A tryptophan closes the target chain, offering a broad aromatic surface at the edge of a site built mostly from loops. The target was a MIP18 family-like domain-containing protein from Chloroflexota, possibly a single domain of it, and the binder was a helical miniprotein of 74 residues.

Target sequence: MSEETRNEQEQSQNTSQVTPEQLAEAIRENLRQVVDPEIGLDLVTLGLIKHILVEENRVEMHMLLTTPFCPYAPWLVQQAKEKIAQVVPDREVHVEVLPEPWDPSMMEDPGLLGFGPGMEW

Starting binder sequence: SYAMMRRIDSLERRLKRAIREEDEEEMWRLLEMVRRALRENPGISERFRRRLVRLMIIAELDIPEFMARRAAAQ

Co-folded model of the target and the binder:
Amino acid sequence: MSEETRNEQEQSQNTSQVTPEQLAEAIRENLRQVVDPEIGLDLVTLGLIKHILVEENRVEMHMLLTTPFCPYAPWLVQQAKEKIAQVVPDREVHVEVLPEPWDPSMMEDPGLLGFGPGMEW
Amino acid sequence: SYAMMRRIDSLERRLKRAIREEDEEEMWRLLEMVRRALRENPGISERFRRRLVRLMIIAELDIPEFMARRAAAQ
């Protein structure tokens, strides 16, 4: 008889607990609602979400911007915080913008913006 | 619109020239012009919007300050 491993180990319904990894995935999917207003694509499609760390009382998310001179950076950070809080409303949310440069190859599909093999300038 | 197509064609030609000539001041000027076009024309076709966004990203990647910052982050 296949033993149902509880969401993470034990018995009956998988509704008894949600793991940090499941929460991180739900957060990532909810962040698809945060759209860069200049580019018109969401943070996940652009490959801007680098790391989501779900802890007992807080969530930390690390993200990039497509340019260090993005005029919308504070707004994007605030939108991301709001979408994270929708998934975990009882946790403190911290969003950090990393200094690493973004490159179109980080997108889910660089071809959406005309980058990739055979699409050079 | 036809006027928007001409504007985008002109911006593209100027950006290619600025990159070829390493004219950083012109690259910055063109970047601001592309951003303004996007901001002021939210109803343009998706095709035209994609062309403007592509020009914006190319300018941001080629401006020496952006490139130098990316290299330093390795």
């Amino acid at each position: 008889m296949s033993e149902e491993t509880r969401n993470e180990q034990e018995q009956s319904q998988n509704t008894s607990q949600v793991t940090p990894e499941q929460l991180a995935e739900a957060i990532r999917e909810n962040l698809r609602q945060v759209v860069d207003p200049e580019i018109g694509l969401d943070l996940v499609t652009l490959g801007l979400i680098k790391h989501i760390l779900v802890e007992e009382n807080r969530v930390e998310m690390h993200m990039l911007l497509t340019t260090p001179f993005c005029p919308y950076a504070p707004w994007l950070v605030q939108q991301a915080k709001e979408k994270i809080a929708q998934v975990v409303p009882d946790r403190e949310v911290h969003v950090e913008v990393l200094p690493e440069p973004w490159d179109p190859s980080m997108m889910e599909d660089p071809g959406l913006l005309g980058f990739g093999p055979g699409m050079e300038w | 619109s036809y006027a928007m197509m001409r504007r985008i064609d002109s911006l593209e030609r100027r950006l290619k020239r600025a990159i070829r000539e390493e004219d950083e001041e012109e690259m910055w000027r063109l970047l601001e012009m592309v951003r303004r076009a996007l901001r002021e024309n939210p109803g343009i076709s998706e095709r035209f919007r994609r062309r403007l966004v592509r020009l914006m990203i190319i300018a941001e990647l080629d401006i020496p300050e952006f490139m130098a910052r990316r290299a330093a982050a390795q």

All structures and changes in binding described here were predicted by computation, and none was observed experimentally.

In the starting model, the binder's first helix lay against the target's Trp121 through Glu12, Leu15, Lys16 and Ile19. Its second helix reached the target's Phe69 and Glu38, while its third ran across the target's Ile39, Phe115 and several prolines. Each design was compared with the parent sequence, meaning the best one found up to that point.

The first design, R35L+I57K+E65Q, was computed to be strongly unfavorable. No reliable pose emerged, so only the old contacts could be read. Arg35 had formed a salt bridge with the target's Glu38, Ile57 had rested against its Trp102 and Phe115, and Glu65 had only grazed its Phe69. Placing a charged lysine among aromatic rings was a plausible cost.

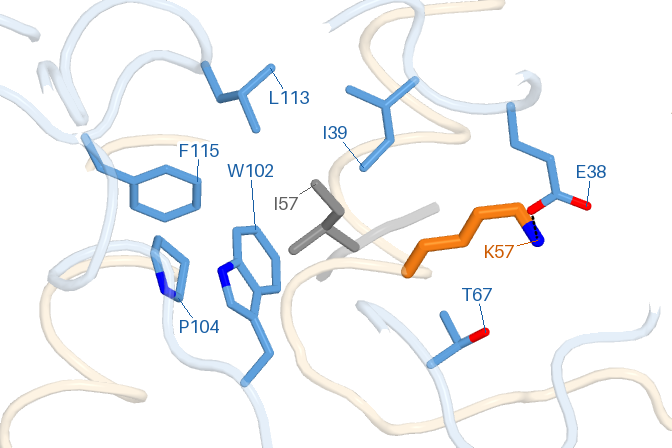
I57K near target Ile39, Trp102 and Phe115, with the old side chain gray, the new one orange and target residues blue. These views use one predicted model apiece and draw its polar contacts as dashes; the text follows the consensus of the predictions, so the two can differ.

E12D+R39A+R70K was also computed to be highly unfavorable, and its placement was uncertain. The binder's Glu12 and Arg70 had lain against the target's Trp121 and Pro101, respectively, while its Arg39 had no lasting partner. Aspartate and lysine preserved the charges but may have offered less surface for packing.

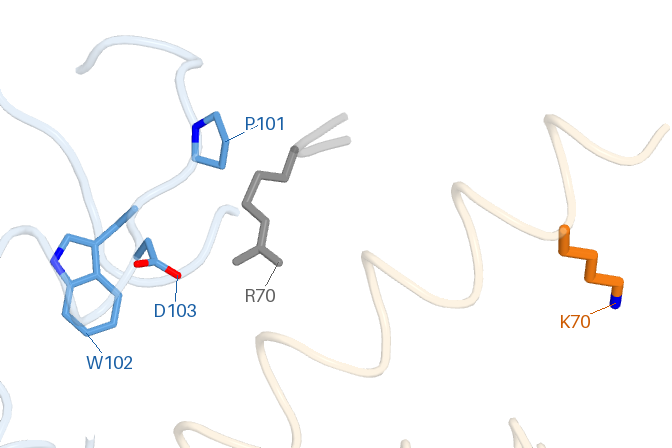
R70K, overlaid on the parent's pose, with target Pro101, Trp102 and Asp103.

For R54W+I58F, the computed effect was markedly unfavorable, leaving no dependable complex. Arg54 had hydrogen-bonded to the backbone of the target's Gly114 and Met119 and leaned on its Phe115, while Ile58 had touched both Phe115 and Trp121. Two rigid rings could hardly reproduce arginine's reach and may have crowded this region.

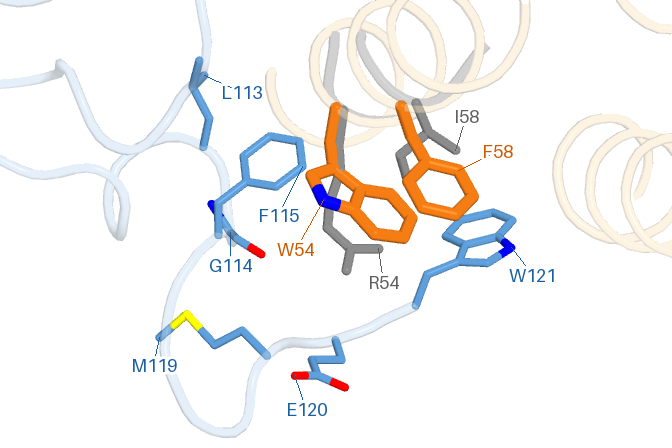
R54W+I58F, overlaid on the parent's pose, with target Gly114, Phe115, Met119 and Trp121.

E12Q+E60K was computed to be unfavorable. Gln12 remained against the target's Trp121, and Lys60 exchanged contact with the target's Thr67 for a salt bridge to its Glu38. Elsewhere, the binder's Lys16 and Arg54 gained interactions with Trp121, but its Phe66 left the target's Phe69. The new charge pairing looked attractive, and the contacts did not readily explain the result.

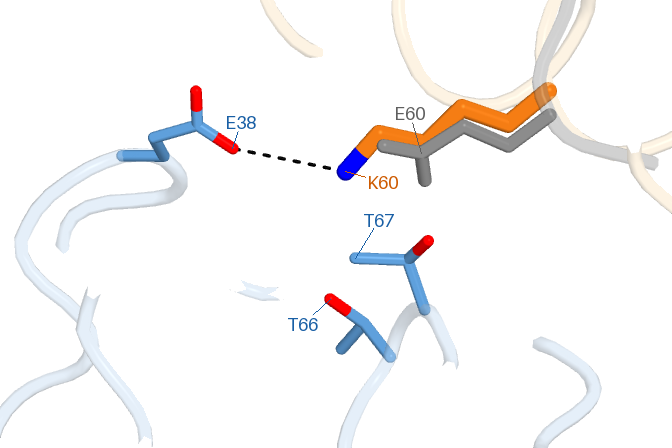
E60K with target Glu38, Thr66 and Thr67.

The model rated R35E+R54V unfavorable, and the binder shifted. Glu35 could not keep the salt bridge to the target's like-charged Glu38. Val54 settled against the target's Ile39, Leu113 and Phe115, but its side chain could donate no hydrogen bonds. The binder's Arg50 found the backbone of target Ile39 and Gly40, apparently too little compensation as its Met56 and Ile57 lost packing.

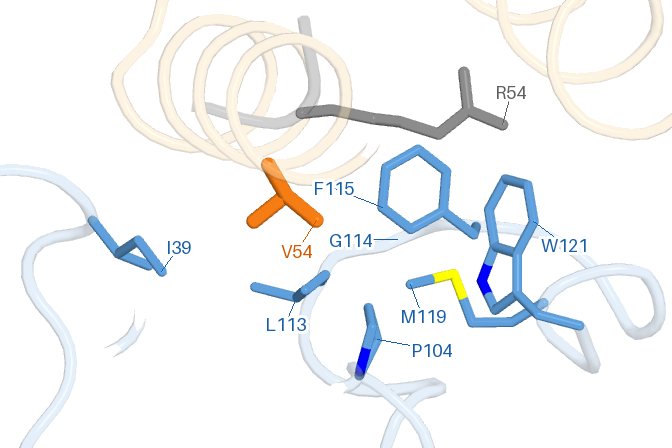
R54V with target Ile39, Leu113, Gly114, Phe115 and Met119.

L15F+R35L+L38I proved strongly unfavorable in the computation, with no trustworthy pose. Phenylalanine added bulk where Leu15 had met the target's Trp121. The binder's Arg35 and Leu38 had both been near the target's Glu38, and neither hydrocarbon replacement could pair with that carboxylate.

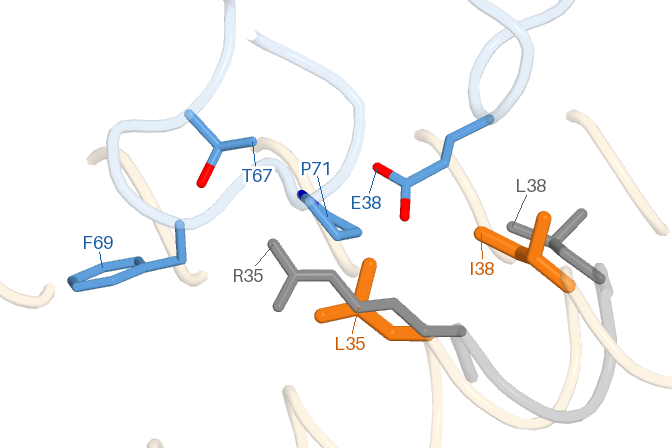
R35L+L38I with target Glu38, Thr67, Phe69 and Pro71.

Combining L15W+L38F+R54V was computed to be very unfavorable. The binder could not be placed with confidence. Large rings replaced the leucines beside the target's Trp121 and Glu38, and valine removed Arg54's capacity for backbone hydrogen bonding. Either crowding or the loss of that anchor could have been responsible.

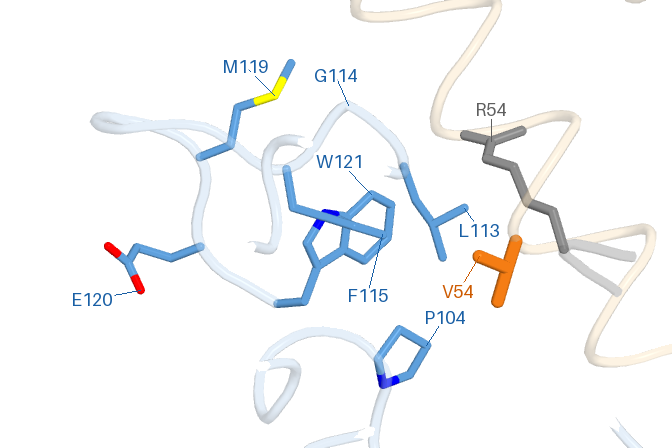
R54V with target Leu113, Gly114, Phe115, Met119 and Trp121.

R54D+L55Y+L61W was likewise computed to be strongly unfavorable and gave no settled arrangement. Aspartate at position 54 was short and, like the backbone carbonyls that arginine typically engages, a hydrogen-bond acceptor. Tyrosine and tryptophan also enlarged the leucines that had rested on the target's Trp121 and Pro104.

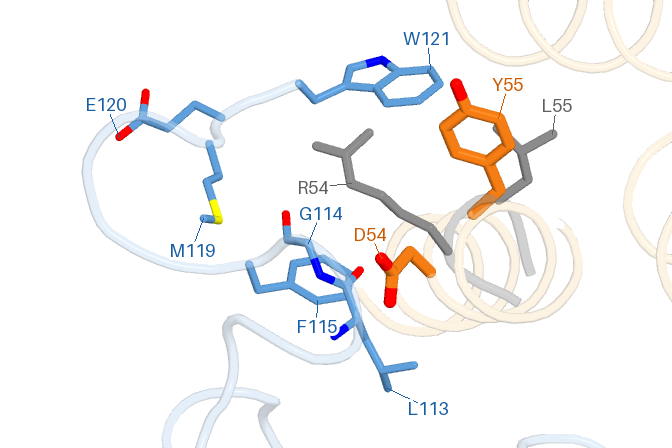
R54D+L55Y, overlaid on the parent's pose, with target Gly114, Phe115, Met119 and Trp121.

With I58L+R70G, the computed change was unfavorable. Leu58 kept isoleucine's partners, the target's Phe115 and Trp121. Gly70 had no side chain to cover the target's Pro101, and the binder's Phe66 lost the target's Pro68. Glycine may have loosened the end of the helix, although a poorer fit of leucine could not be excluded.

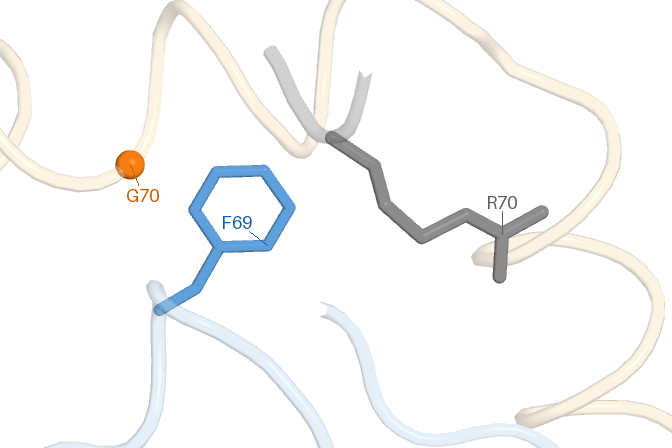
R70G, with the parent overlaid on the new pose, and target Phe69.

The computation found L38V+R69Q highly unfavorable, yielding no credible pose. The binder's Leu38 had only brushed the target's Glu38, whereas its Arg69 had covered the target's Pro68 and Phe69. Glutamine offered less length for that packing, and valine, which suits helices poorly, may have disturbed the binder itself.

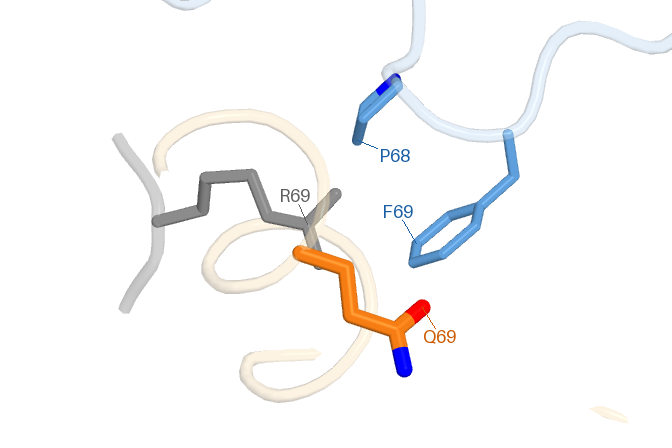
R69Q, overlaid on the parent's pose, with target Pro68 and Phe69.

E12I+R49W+R54Y was computed to be heavily unfavorable, and the complex was poorly defined. Glu12 had bordered the target's Trp121, and Arg49 had skimmed its loop from Glu38 to Gly40. Both arginines became aromatic, removing flexible hydrogen-bond donors that probably suited exposed loop backbone better than rings did.

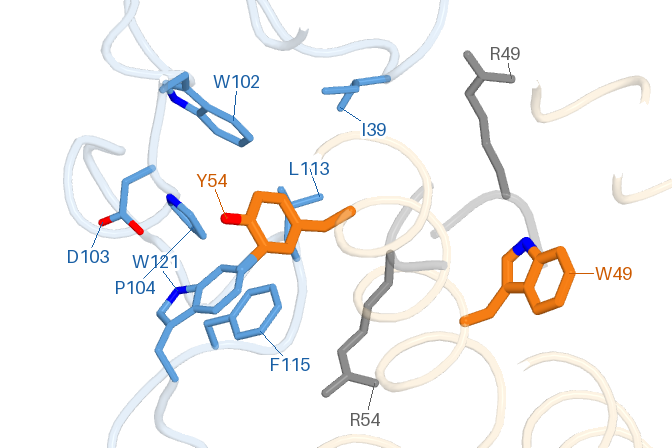
R54Y+R49W with target Ile39, Leu113, Phe115 and Trp121.

An unfavorable effect was computed for E60T+L61I. Thr60 kept the target's Thr67 and added its Pro68, while Ile61 stayed on its Pro104. New hydrogen bonds appeared elsewhere, but the binder's Val53, Arg54 and Phe66 each lost some packing. Adjacent β-branched residues may have strained the third helix, though the contacts alone were inconclusive.

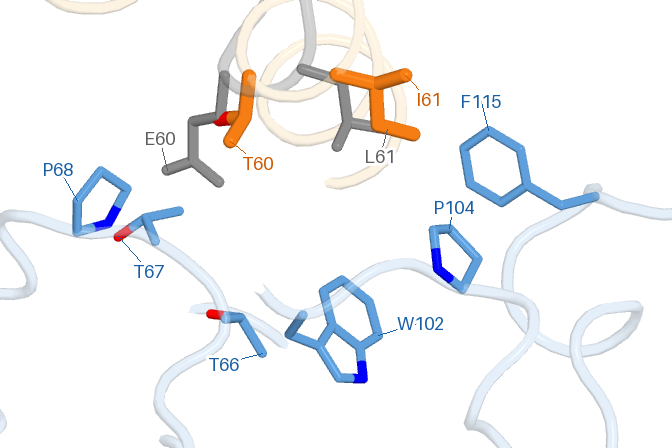
E60T+L61I with target Thr67, Pro68 and Pro104.

L38F+L55W was computed to be strongly unfavorable, with no convincing pose. The binder's Leu55 had helped enclose the target's Trp121, and its Leu38 had sat at the fringe of the target's Glu38. Both replacements were hydrophobic but much larger, suggesting that at least one position lacked room.

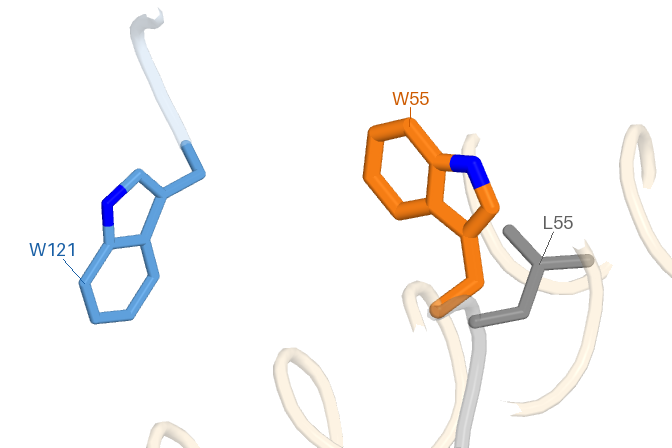
L55W with target Trp121.

P64Q+M67R was computed to be strongly favorable and became the parent sequence. Neither original residue had held a steady contact. Gln64 now lay against the target's Pro68 and Phe69, while Arg67 only grazed Phe69. The binder's Ile63 gained Phe69 as its Phe66 withdrew, and its Ile57 reached the target's Ile39. Removing proline may have let the third helix settle differently, but the two mutations were not separated.

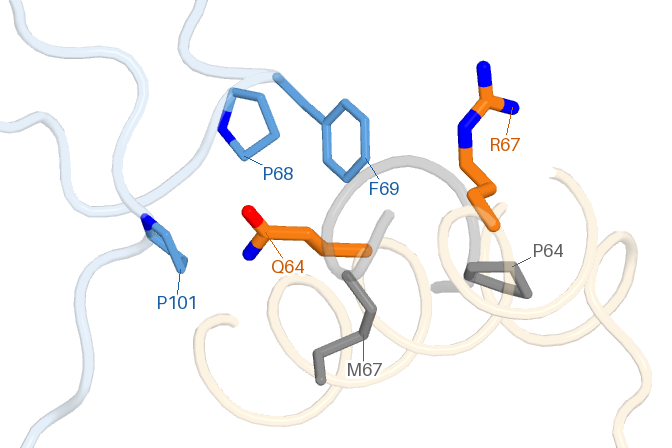
P64Q+M67R, with the parent overlaid on the new pose, and target Pro68, Phe69 and Pro101.

On this new parent, R50L+E60H was computed to be unfavorable. Leu50 made firmer contact with the target's Leu113 than arginine had, and the binder's Arg54 also engaged that residue. His60 stayed against the target's Thr67 while removing a negative charge near its Glu38. These changes looked helpful and left the outcome unexplained.

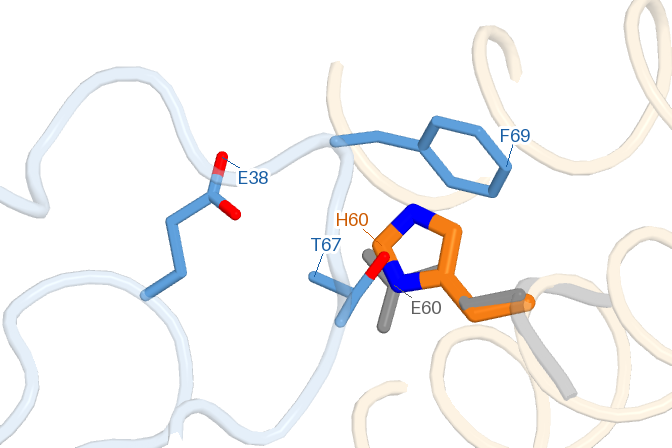
E60H with target Glu38, Thr67 and Phe69.

For R49M+R67I, the prediction was strongly unfavorable and the pose unreliable. In the parent, Arg49 had hydrogen-bonded to the backbone of the target's Ile39, which a methionine side chain could not do in its place. The binder's Arg67 had made only slight contact with the target's Phe69, so isoleucine there may have mattered more to the helix than to the interface.

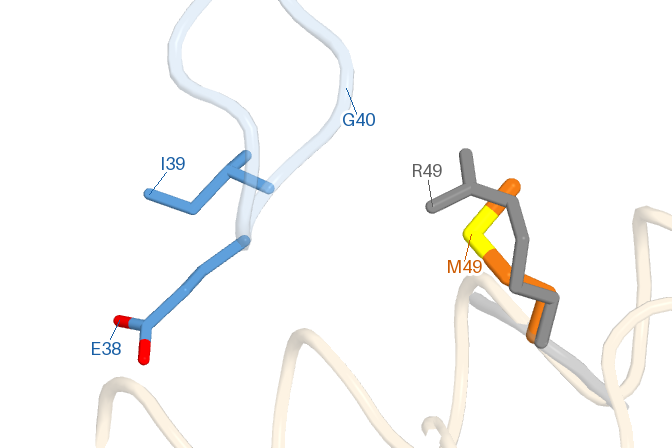
R49M with target Glu38, Ile39 and Gly40.

M27L+E60R+Q64G was computed to be markedly unfavorable. Binder position 27 stayed out of the interface. Arg60 gained a salt bridge to the target's Glu38 and a hydrogen bond to its Thr66. However, Gly64 gave up the target's Pro68 and Phe69, and the binder's Ile63 also lost Phe69. Lost packing and added flexibility may have outweighed the polar gains.

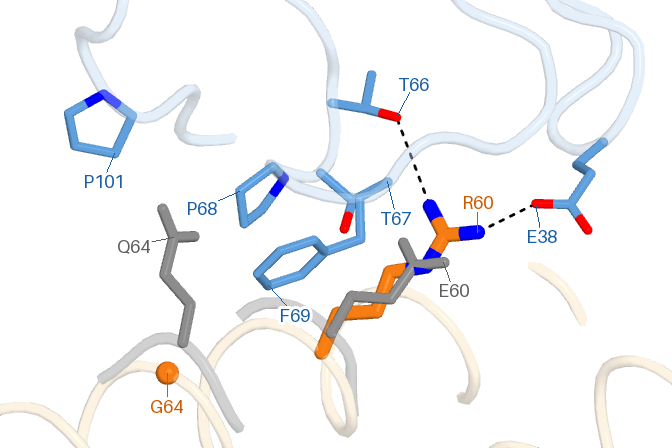
E60R+Q64G with target Glu38, Thr66, Thr67, Pro68 and Phe69.

R35L+L38K+R50L was computed to be favorable and was carried forward. Leu35 surrendered the salt bridge to the target's Glu38, but the binder's Lys38 took it over and also hydrogen-bonded to that residue's backbone. The binder's Glu60 no longer lay close to the target's carboxylate, and Leu50 only skimmed the target's Leu112 and Leu113. R35L and R50L had each appeared in unfavorable designs, which pointed to lysine as the likeliest contributor without isolating it.

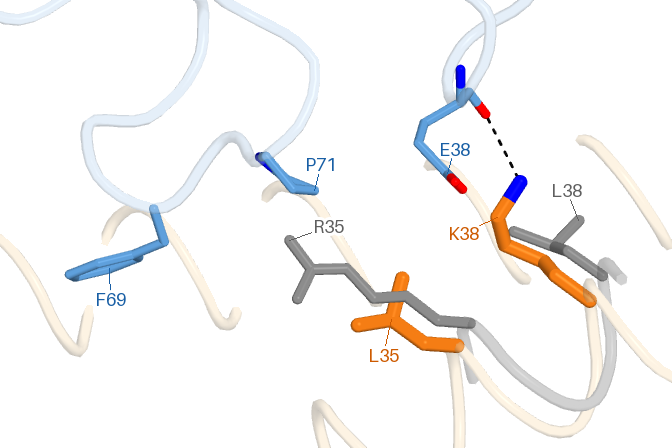
R35L+L38K with target Glu38, Phe69 and Pro71.

Against that parent sequence, K38R+Q64M was computed to be strongly unfavorable. The binder's Arg38 kept the backbone hydrogen bond to the target's Glu38 but lost the salt bridge, despite carrying the same charge as lysine. Met64 touched the target's Pro68 and Phe69, where glutamine had by then touched only Pro68. The geometry of the charge pair may have counted for more than this added packing.

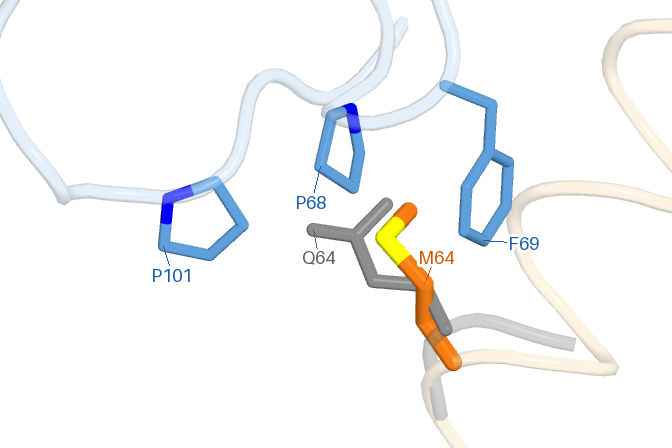
Q64M with target Pro68, Phe69 and Pro101.

The best design overall therefore carried R35L+L38K+R50L+P64Q+M67R. Its interface was modelled with confidence, and its computed binding was far more favorable than that of the starting sequence.

Final binder sequence: SYAMMRRIDSLERRLKRAIREEDEEEMWRLLEMVLRAKRENPGISERFRLRLVRLMIIAELDIQEFRARRAAAQ

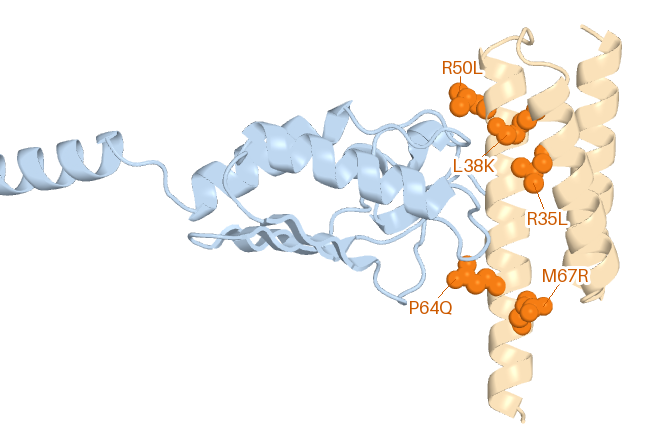
The whole final complex, with the target pale blue, the binder pale orange and the side chains that differ from the start as orange spheres.

The predictions favored a binder that surrounded the target's aromatic residues with mostly aliphatic surface. Leu15, Ile19, Leu55 and Ile58, helped by the side chains of Glu12 and Lys16, enclosed the target's Trp121. Val53, Ile57 and Leu61 extended this packing across the target's Ile39, Trp102, Phe115 and Pro104, while Trp28, Ile63 and Gln64 covered its Pro68 and Phe69. Around these patches, the favored polar residues were long hydrogen-bond donors: Arg54 for the backbone of target Gly114 and Met119, Arg49 for that of target Ile39, and Lys38 for both the backbone and the charge of target Glu38.

Because mutations always came in groups, the cautions applied to combinations. The predictions disfavored every design that put a larger aromatic at binder position 15, 38, 55, 58 or 61, replaced Arg54 or Arg49, charged position 57, or introduced glycine at 64 or 70. They also favored keeping Glu60 against the target's Thr67, since no design that replaced it improved on its parent, even with a new salt bridge. The target's Glu38 was best served, in these models, by a lysine reaching from the binder's second helix.